Designing a nanobody against an arginine-rich face of holo-[acyl-carrier-protein] synthase

The chemical problem here is a surface that is charged and greasy at once. The target is a bacterial holo-[acyl-carrier-protein] synthase, the enzyme that attaches the phosphopantetheine arm to acyl carrier protein. The site is mostly helical and crowded with arginines: R15, R22, R26 and R30, with R69 on a nearby loop. Between them lie the nonpolar side chains of M19, F23, V27, I31, F54 and W74. A binder must answer the positive charge and also fill the greasy gaps, often with neighboring residues. A few target acids, D9, D25 and E58, add some opposite charge.

The binder is a nanobody, a single antibody domain that makes contact mainly through three loops, CDR1, CDR2 and CDR3. Both chains are numbered sequentially as shown, not by an antibody numbering scheme. All structures and all effects on binding described here come from a structure prediction model; none was measured in a laboratory.

Target sequence: MAVSGVGVDLVQVKRIEAMFNRFPDRVRNRIFTSAEVEFCEGIAGKYLSYAGRFAAKEAFAKALGTGLRGVIGWQEIEICDNERSRPTIKVKGRAQEYLGKRKVHLSITHLPDYAAAVVVIED
Starting nanobody sequence: QVQLVESGGGLVQAGGSLRLSCAASGSSDIPDFMGWYRQAPGKQRDFLAVIDDDGGTDYADSVKGRFTISRDNAKNTAYLQMNSLKVEDTAVYYCAALLFRGEQDPYWGQGTQVTVSS

Modelled complex:
């Protein structure tokens, strides 16, 4: 097995909060899937959770080598979480075509002001 | 540093049309979103329309069917076509831009006045 891509991203939580306040449901629903919105809206510290998912999607696109602009869409990447295990990534559409059958590993961490994510793609 | 410059505002009779432009400069990346807001005297700044870099759009209910947002990524410019204008559309119109990789979020223009006379 070989690493075929690595991506990392760092996101300010206040920036996510400002974006939601300026562009309420419209921007949120363009970036995050309905499942992600349902999860984040149901927990305390929701902007930390949104920031982590934002960072994860950016890190994934970097690891894939495509970026998000005009190649793969934000809605094609879904961060799946539960209380007992680390988050995972589900992909569809063009993101799945670029990824193929490769495995994806994700880790997310935060401080009060920042969220960070790392994505590793292995053959 | 991203700068936004609005143009195309002015005085128009009710029922008329105007097209606003917002030119973005100062960044090598095109904005992920561009949008239009307006602020009437004594009121809060209201959302009108947004367009993403792939051309997806969304509108406030109050302007659906009358206003159309578009963008030209080669010119790094967004447009707001406003038809069937009413006196109630009188306001200062602001362009906004969001760059996910930017330092400031969002960026705002200086505003352009639109006045609709009866």
């Amino acid at each position: 097995m070989a690493v075929s891509g690595v991506g990392v991203d760092l996101v300010q939580v206040k920036r996510i909060e400002a974006m939601f306040n300026r562009f309420p449901d419209r921007v949120r629903n363009r970036i995050f899937t309905s499942a992600e919105v349902e999860f984040c809206e149901g927990i305390a510290g929701k902007y930390l959770s949104y920031a982590g998912r934002f960072a994860a999607k950016e890190a994934f696109a970097k690891a894939l080598g495509t970026g998000l602009r005009g190649v793969i869409g934000w809605q094609e990447i879904e961060i799946c979480d539960n209380e007992r295990s680390r988050p995972t990534i589900k992909v569809k559409g063009r993101a799945q075509e670029y990824l193929g059958k490769r495995k994806v590993h994700l880790s997310i961490t935060h401080l009060p002001d920042y969220a960070a994510a790392v994505v590793v793609i292995e053959d | 540093q991203v700068q936004l410059v609005e143009s195309g505002g002015g005085l128009v009779q009710a029922g008329g049309s105007l097209r606003l432009s917002c030119a973005a400069s100062g960044s090598s990346d095109i904005p992920d979103f561009m949008g239009w807001y307006r602020q009437a005297p004594g009121k809060q700044r209201d959302f009108l329309a947004v367009i993403d870099d792939d051309g997806g759009t969304d509108y406030a209910d109050s302007v659906k069917g009358r206003f159309t947002i578009s963008r030209d990524n080669a010119k790094n410019t967004a447009y707001l076509q406003m038809n069937s204008l009413k006196v109630e559309d009188t306001a200062v119109y602001y362009c906004a831009a969001l760059l996910f990789r930017g330092e400031q979020d969002p960026y705002w223009g200086q505003g352009t006045q639109v006045t609709v006379s009866s």

In the starting design's predicted pose, binder acids face target arginines: D32 in CDR1 pairs with R69, and D52, D53 and D58 in CDR2 pair with R30, R69 and R26. In CDR3, binder L98 lies against target M19 and F23, while F100 reaches M19, I31, F54 and W74. Each design below is compared with the best design so far, which at first is this starting one.

1. The first design carries two edits in CDR1, D32Y and F33Y. It ranks far worse than the starting design, which stays in place. Before the edits, binder D32 forms a salt bridge with target R69, and its neighbor F33 rests against V27 and R30. With both tyrosines in place, the model no longer settles on a dependable placement, so the new contacts can't be read. One plausible reason is the lost charge, since tyrosine is neutral and can't replace aspartate's salt bridge to an arginine. The edits came together, so their shares can't be separated here.

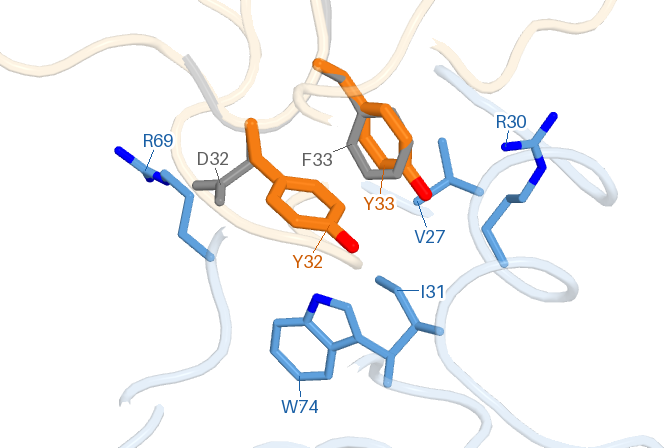
Binder edits F33Y and D32Y laid onto the earlier design's pose, near target V27, R30, I31, R69 and W74 (old side chains gray, new ones orange, target residues blue). In every panel, a dashed line is a polar contact in that particular model; the text follows the consensus of the predictions, so the two can differ.

2. The next design pairs D54N in CDR2 with D105E in CDR3. The prediction puts it about level with the best design so far, and the edits are not carried forward. Binder residue 54 touches target G70 only lightly, as aspartate or as asparagine. At 105, aspartate sits loosely near R15 and A18, whereas glutamate forms a salt bridge with R22. Glutamate is one carbon longer than aspartate, which may help it reach that arginine. The new salt bridge brings no visible overall gain, a reminder that an added contact need not mean stronger predicted binding.

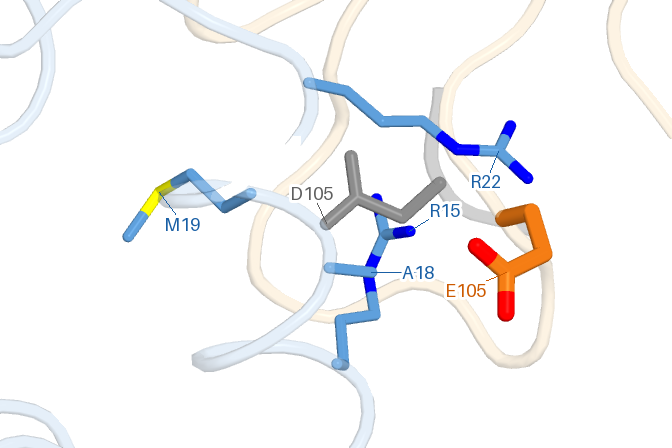
Binder edit D105E, with target residues R15, A18, M19 and R22.

3. This design combines F33L in CDR1 with L99Y in CDR3. It comes out ahead in the prediction and becomes the best design so far, so both edits are kept. Binder F33 had rested against target V27 and R30; L33 instead lies against F23, R26 and V27. At 99, the contact with R15 is a hydrogen bond from the binder's backbone, and it survives the change of side chain. Elsewhere, binder F47 and V50 now meet F23 and D52 meets R26, while D58 loses its packing against R26, F100 its contact with M19, and P106 its contact with F23. Leucine's smaller, flexible side chain may suit the space beside F23, but the gain belongs to the pair and can't be assigned to either edit.

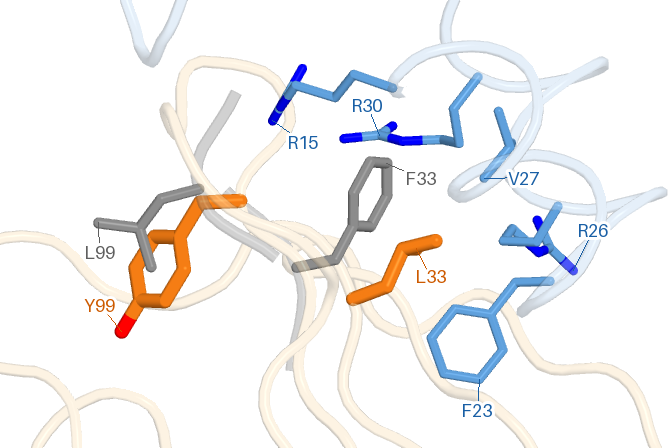
Binder edits F33L and L99Y, with target residues R15, F23, R26, V27 and R30.

4. A single CDR3 edit, E103G, defines this design. It scores below the best design so far and is set aside. Binder E103 makes only light contact with target R15, and G103 lies just as lightly near R15, F54 and E58. The larger changes are around it. G102 gains a backbone hydrogen bond to E58 and D105 gains a salt bridge with R15, but F100 loses its backbone hydrogen bond to R15, R101 no longer packs against E58, and F47 leaves F23. Glycine is the most flexible residue, so the loop may hold its shape less well; that is an inference from these scattered shifts.

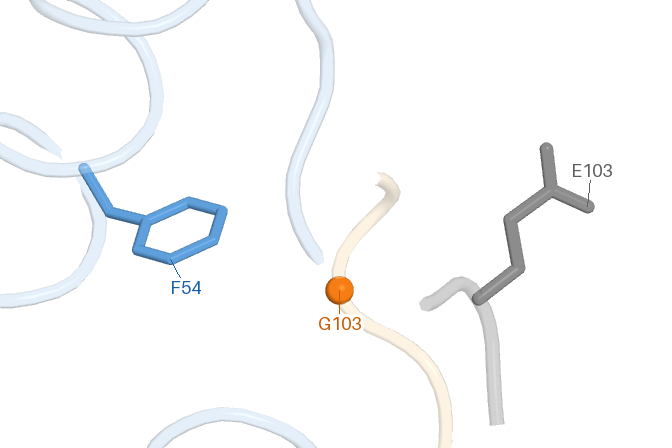
Binder edit E103G, with the old binder laid onto the new pose and target residue F54 drawn.

5. Here the edit is D32S, in CDR1. The design ranks far worse than the best design so far, and D32 stays. The aspartate's salt bridge with target R69 disappears, and S32 has no steady contact with the target at all. F100 regains packing against M19, while D52 loses its packing against R26. The likely reason is charge: serine is small and neutral, and can't offer R69 what an acid does. Because this edit stands alone, it ties a large predicted loss to position 32 itself, which the first design could not do.

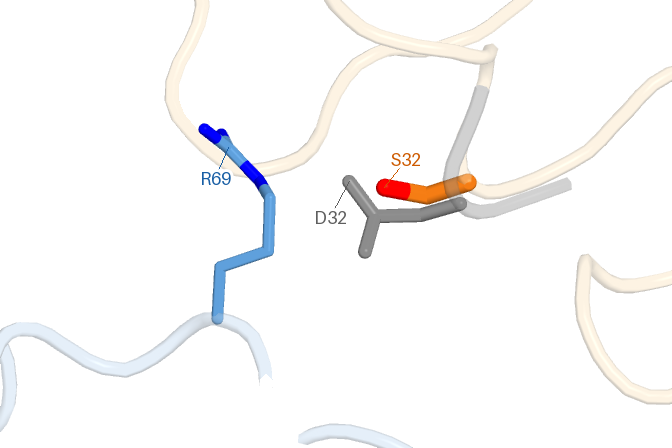
Binder edit D32S, with target residue R69.

6. The edit in this design is T57F, in CDR2. It is predicted to boost binding relative to the best design so far, and F57 is carried forward. The listed contact is the same before and after: a hydrogen bond from the binder's backbone at 57 to target R26. Since the backbone makes that bond, either side chain can accompany it. Phenylalanine brings a large aromatic surface in place of a small polar group, but no new contact is seen for it, so the contacts don't explain the gain.

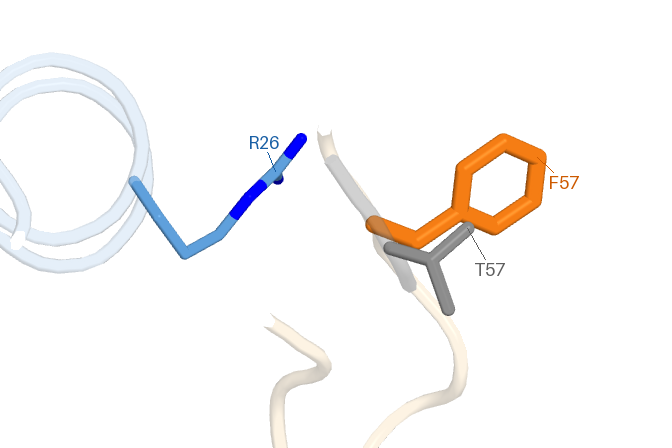
Binder edit T57F, with target residue R26.

7. This design makes the edit P31D in CDR1. It falls far behind the best design so far in the prediction, and P31 is retained. The proline only grazes target R69, so another acid beside that arginine might seem attractive on charge alone. Instead, the model finds no pose it can support, and the aspartate's contacts are unknown. Proline is unusually rigid, and losing it may loosen a loop that has to present D32 next door. The missing pose keeps that explanation tentative.

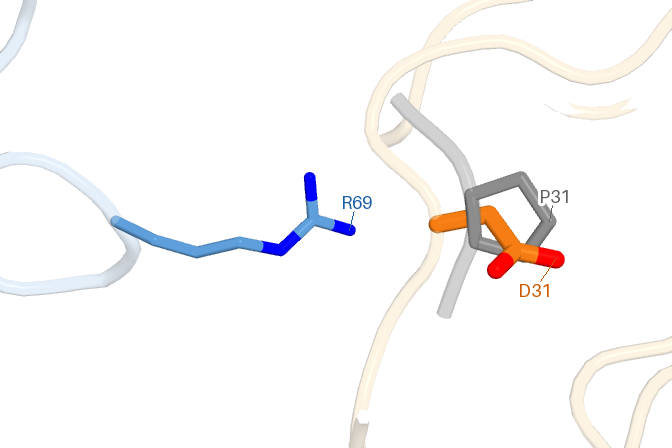
Binder edit P31D, with target residue R69.

8. Two edits are made together, D54S in CDR2 and G102L in CDR3. The design ranks worse than the best design so far, and neither edit is kept. Binder D54 had been lightly touching target R30, and S54 forms a hydrogen bond with it. At 102, glycine's backbone hydrogen bond to R15 is lost, and leucine merely brushes that arginine. Leucine's added bulk may disturb the close backbone approach that glycine allows. This design alone can't show how the loss divides between the two positions.

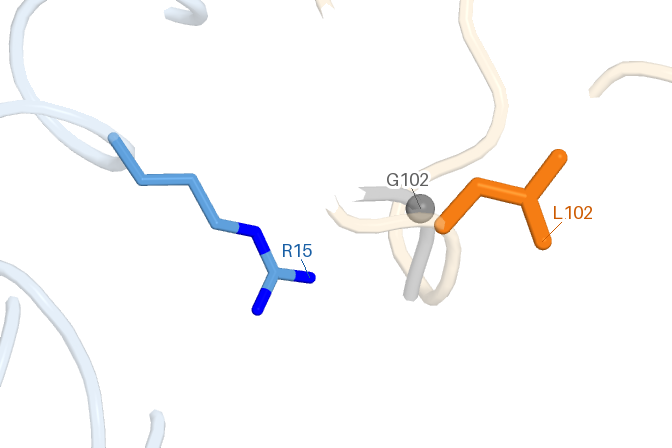
Binder edit G102L, with target residue R15.

9. The edit here is L98S, in CDR3. The design scores below the best design so far, so the leucine remains. Binder L98 packs against target M19 and F23, two nonpolar side chains, while S98 keeps only a faint touch on F23. The probable cause is simple: serine is smaller and polar, so it fills less of a greasy site and gains little from being there.

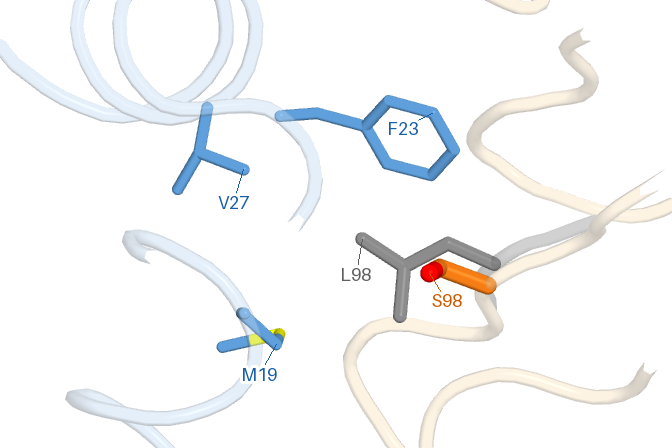
Binder edit L98S, with target residues M19, F23 and V27.

10. D54S now appears by itself, without the change at 102. It is predicted to diminish binding compared with the best design so far, and D54 is kept. As in the earlier pair, serine replaces a light touch on target R30 with a hydrogen bond. So D54S carries a predicted cost of its own, though the effect of G102L remains unisolated. Losing a negative charge near an arginine may outweigh the hydrogen bond gained. That reading needs caution, because D54N also removed the charge and, paired with D105E in the starting design, left the prediction about level.

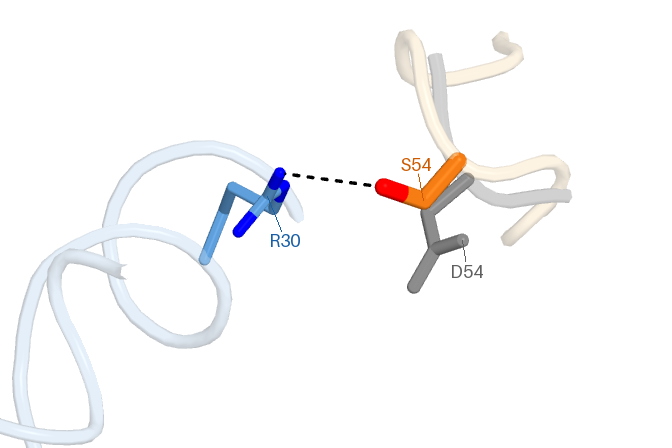
Binder edit D54S, with target residue R30.

11. This design reverses a charge in CDR3 with D105R. The prediction shows no real difference from the best design so far, which is left unchanged. Binder D105 lies loosely near target A18, M19 and R22, and R105 has no steady contact. Y37 also loses its packing against F23, and Y99 its backbone hydrogen bond to R15. Arginine near arginine should repel, which may be why the new side chain finds no partner. The contacts don't explain why these losses leave the ranking level.

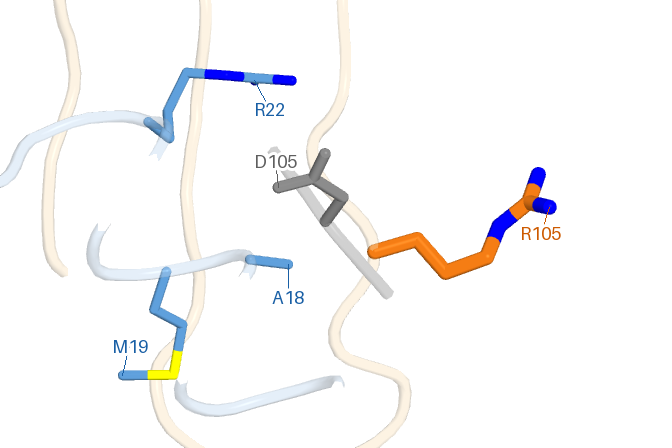
Binder edit D105R, with target residues A18, M19 and R22.

12. Two CDR3 edits come together here, F100W and E103D. The design ranks far worse than the best design so far, and both original residues stay. Binder F100 sits among target R30, I31, F54 and W74. W100 keeps the backbone hydrogen bond to R15 and still meets I31 and W74, adding M19 and V27 but losing R30 and F54. D103 loses even the light contact that E103 had with R15. D54 gains a salt bridge with R30, while F47 leaves F23. Tryptophan is larger than phenylalanine and may not fit the same pocket, but the paired edit at 103 prevents a firm assignment.

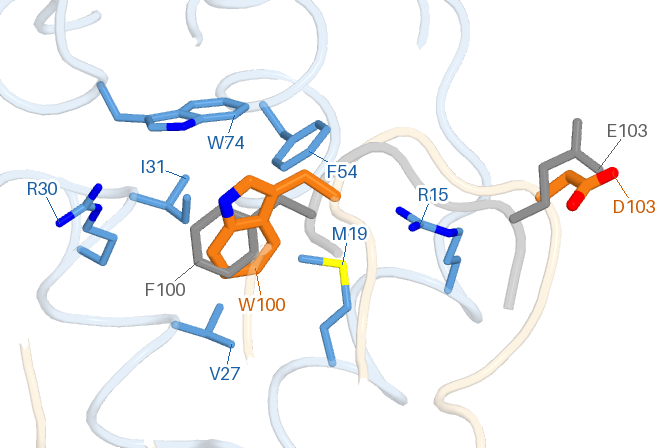
Binder edits F100W and E103D, with target residues R15, M19, V27, R30, I31, F54 and W74.

13. The edit is L33Y, returning to CDR1. This design is far behind the best design so far in the prediction, and L33 is retained. The leucine packs against target F23 and R26; Y33 shifts to V27 and R30, the same pair that F33 met in the starting design. Y37 loses its packing against R22 and F23, and F47 moves from F23 to P24, although F100 gains V27 and P106 gains F23. Since phenylalanine was workable here, an aromatic ring alone is probably not the problem. Tyrosine's polar hydroxyl in a largely nonpolar spot is a more likely one.

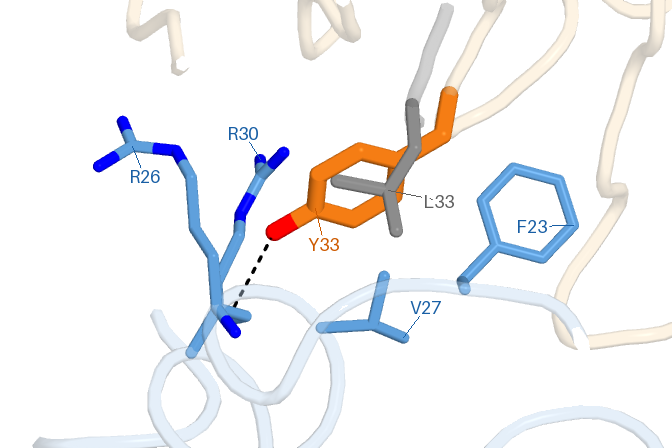
Binder edit L33Y, with target residues F23, R26, V27 and R30.

14. This design changes CDR2 through G56S. It ranks about even with the best design so far, and the edit is not adopted. Glycine and serine both make only slight contact with target R26. Elsewhere, binder A96 gains packing against R22 and F23 while Y37 loses its packing against the same two residues. Serine is a small addition at a spot with little contact, which fits the absence of a clear effect.

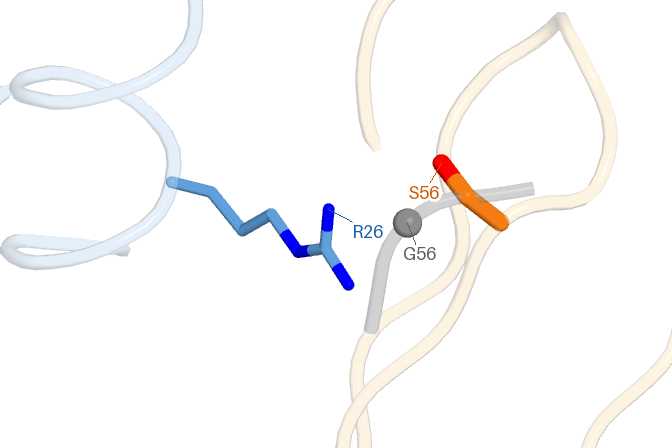
Binder edit G56S, with target residue R26.

15. The edit is P106D, near the end of CDR3. The design ranks better than the best design so far and takes its place. Binder P106 already packs against target R22; D106 keeps that packing and adds a salt bridge. Around it, D58 gains a side-chain hydrogen bond to the backbone of R26, L98 gains packing against R22, and R101 gains a salt bridge with D9. The most direct explanation is an acid placed beside an arginine, though the surrounding gains may contribute too.

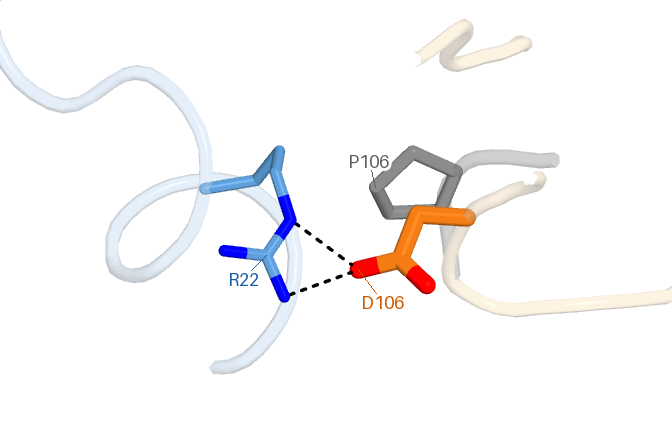
Binder edit P106D, with target residue R22.

The overall best is this last design, which carries F33L, T57F, L99Y and P106D. It ranks far better than the starting nanobody, and its predicted interface is confident.

Final nanobody sequence: QVQLVESGGGLVQAGGSLRLSCAASGSSDIPDLMGWYRQAPGKQRDFLAVIDDDGGFDYADSVKGRFTISRDNAKNTAYLQMNSLKVEDTAVYYCAALYFRGEQDDYWGQGTQVTVSS

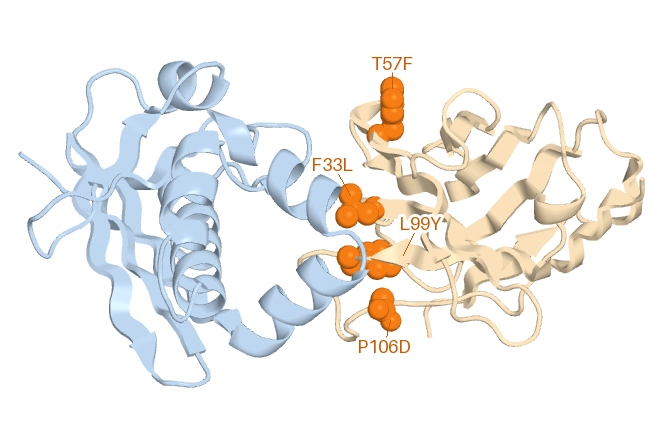
The whole final complex, with the target pale blue, the binder pale orange, and the side chains that differ from the start shown as orange spheres.

What this target wants from a binder, as far as the predictions go, is acids aimed at its arginines and nonpolar side chains set between them. At binder position 32 they favor aspartate, facing R69: serine alone is costly there, and tyrosine fails as part of a pair. In the final pose, D29 and D53 also pair with R69, D52 with R26 and R30, and D58 with R26. Those acids were never varied, so keeping them is a sensible default, not a tested rule. At 106, aspartate beside R22 is favored over proline.

The greasy contacts need matching shapes. Position 98 favors leucine over serine, against M19 and F23. Position 33 favors a nonpolar side chain; leucine arrived in a successful pair, and tyrosine in its place is strongly disfavored. Phenylalanine at 100 looks worth keeping among I31, F54 and W74, although tryptophan was tried only alongside a change at 103. Phenylalanine at 57 is favored for reasons the contacts don't show, and tyrosine at 99 is supported only together with leucine at 33.

Avoid assuming that any acid near an arginine will help: P31D is predicted to be very damaging, and D105E adds a salt bridge without an overall gain in its pair. Keep P31, and keep E103 over glycine. Aspartate at 54 is favored over serine, with the asparagine result leaving the reason open. Positions 56 and 105 appear tolerant of the changes tried, which makes them reasonable places to adjust other properties of the binder.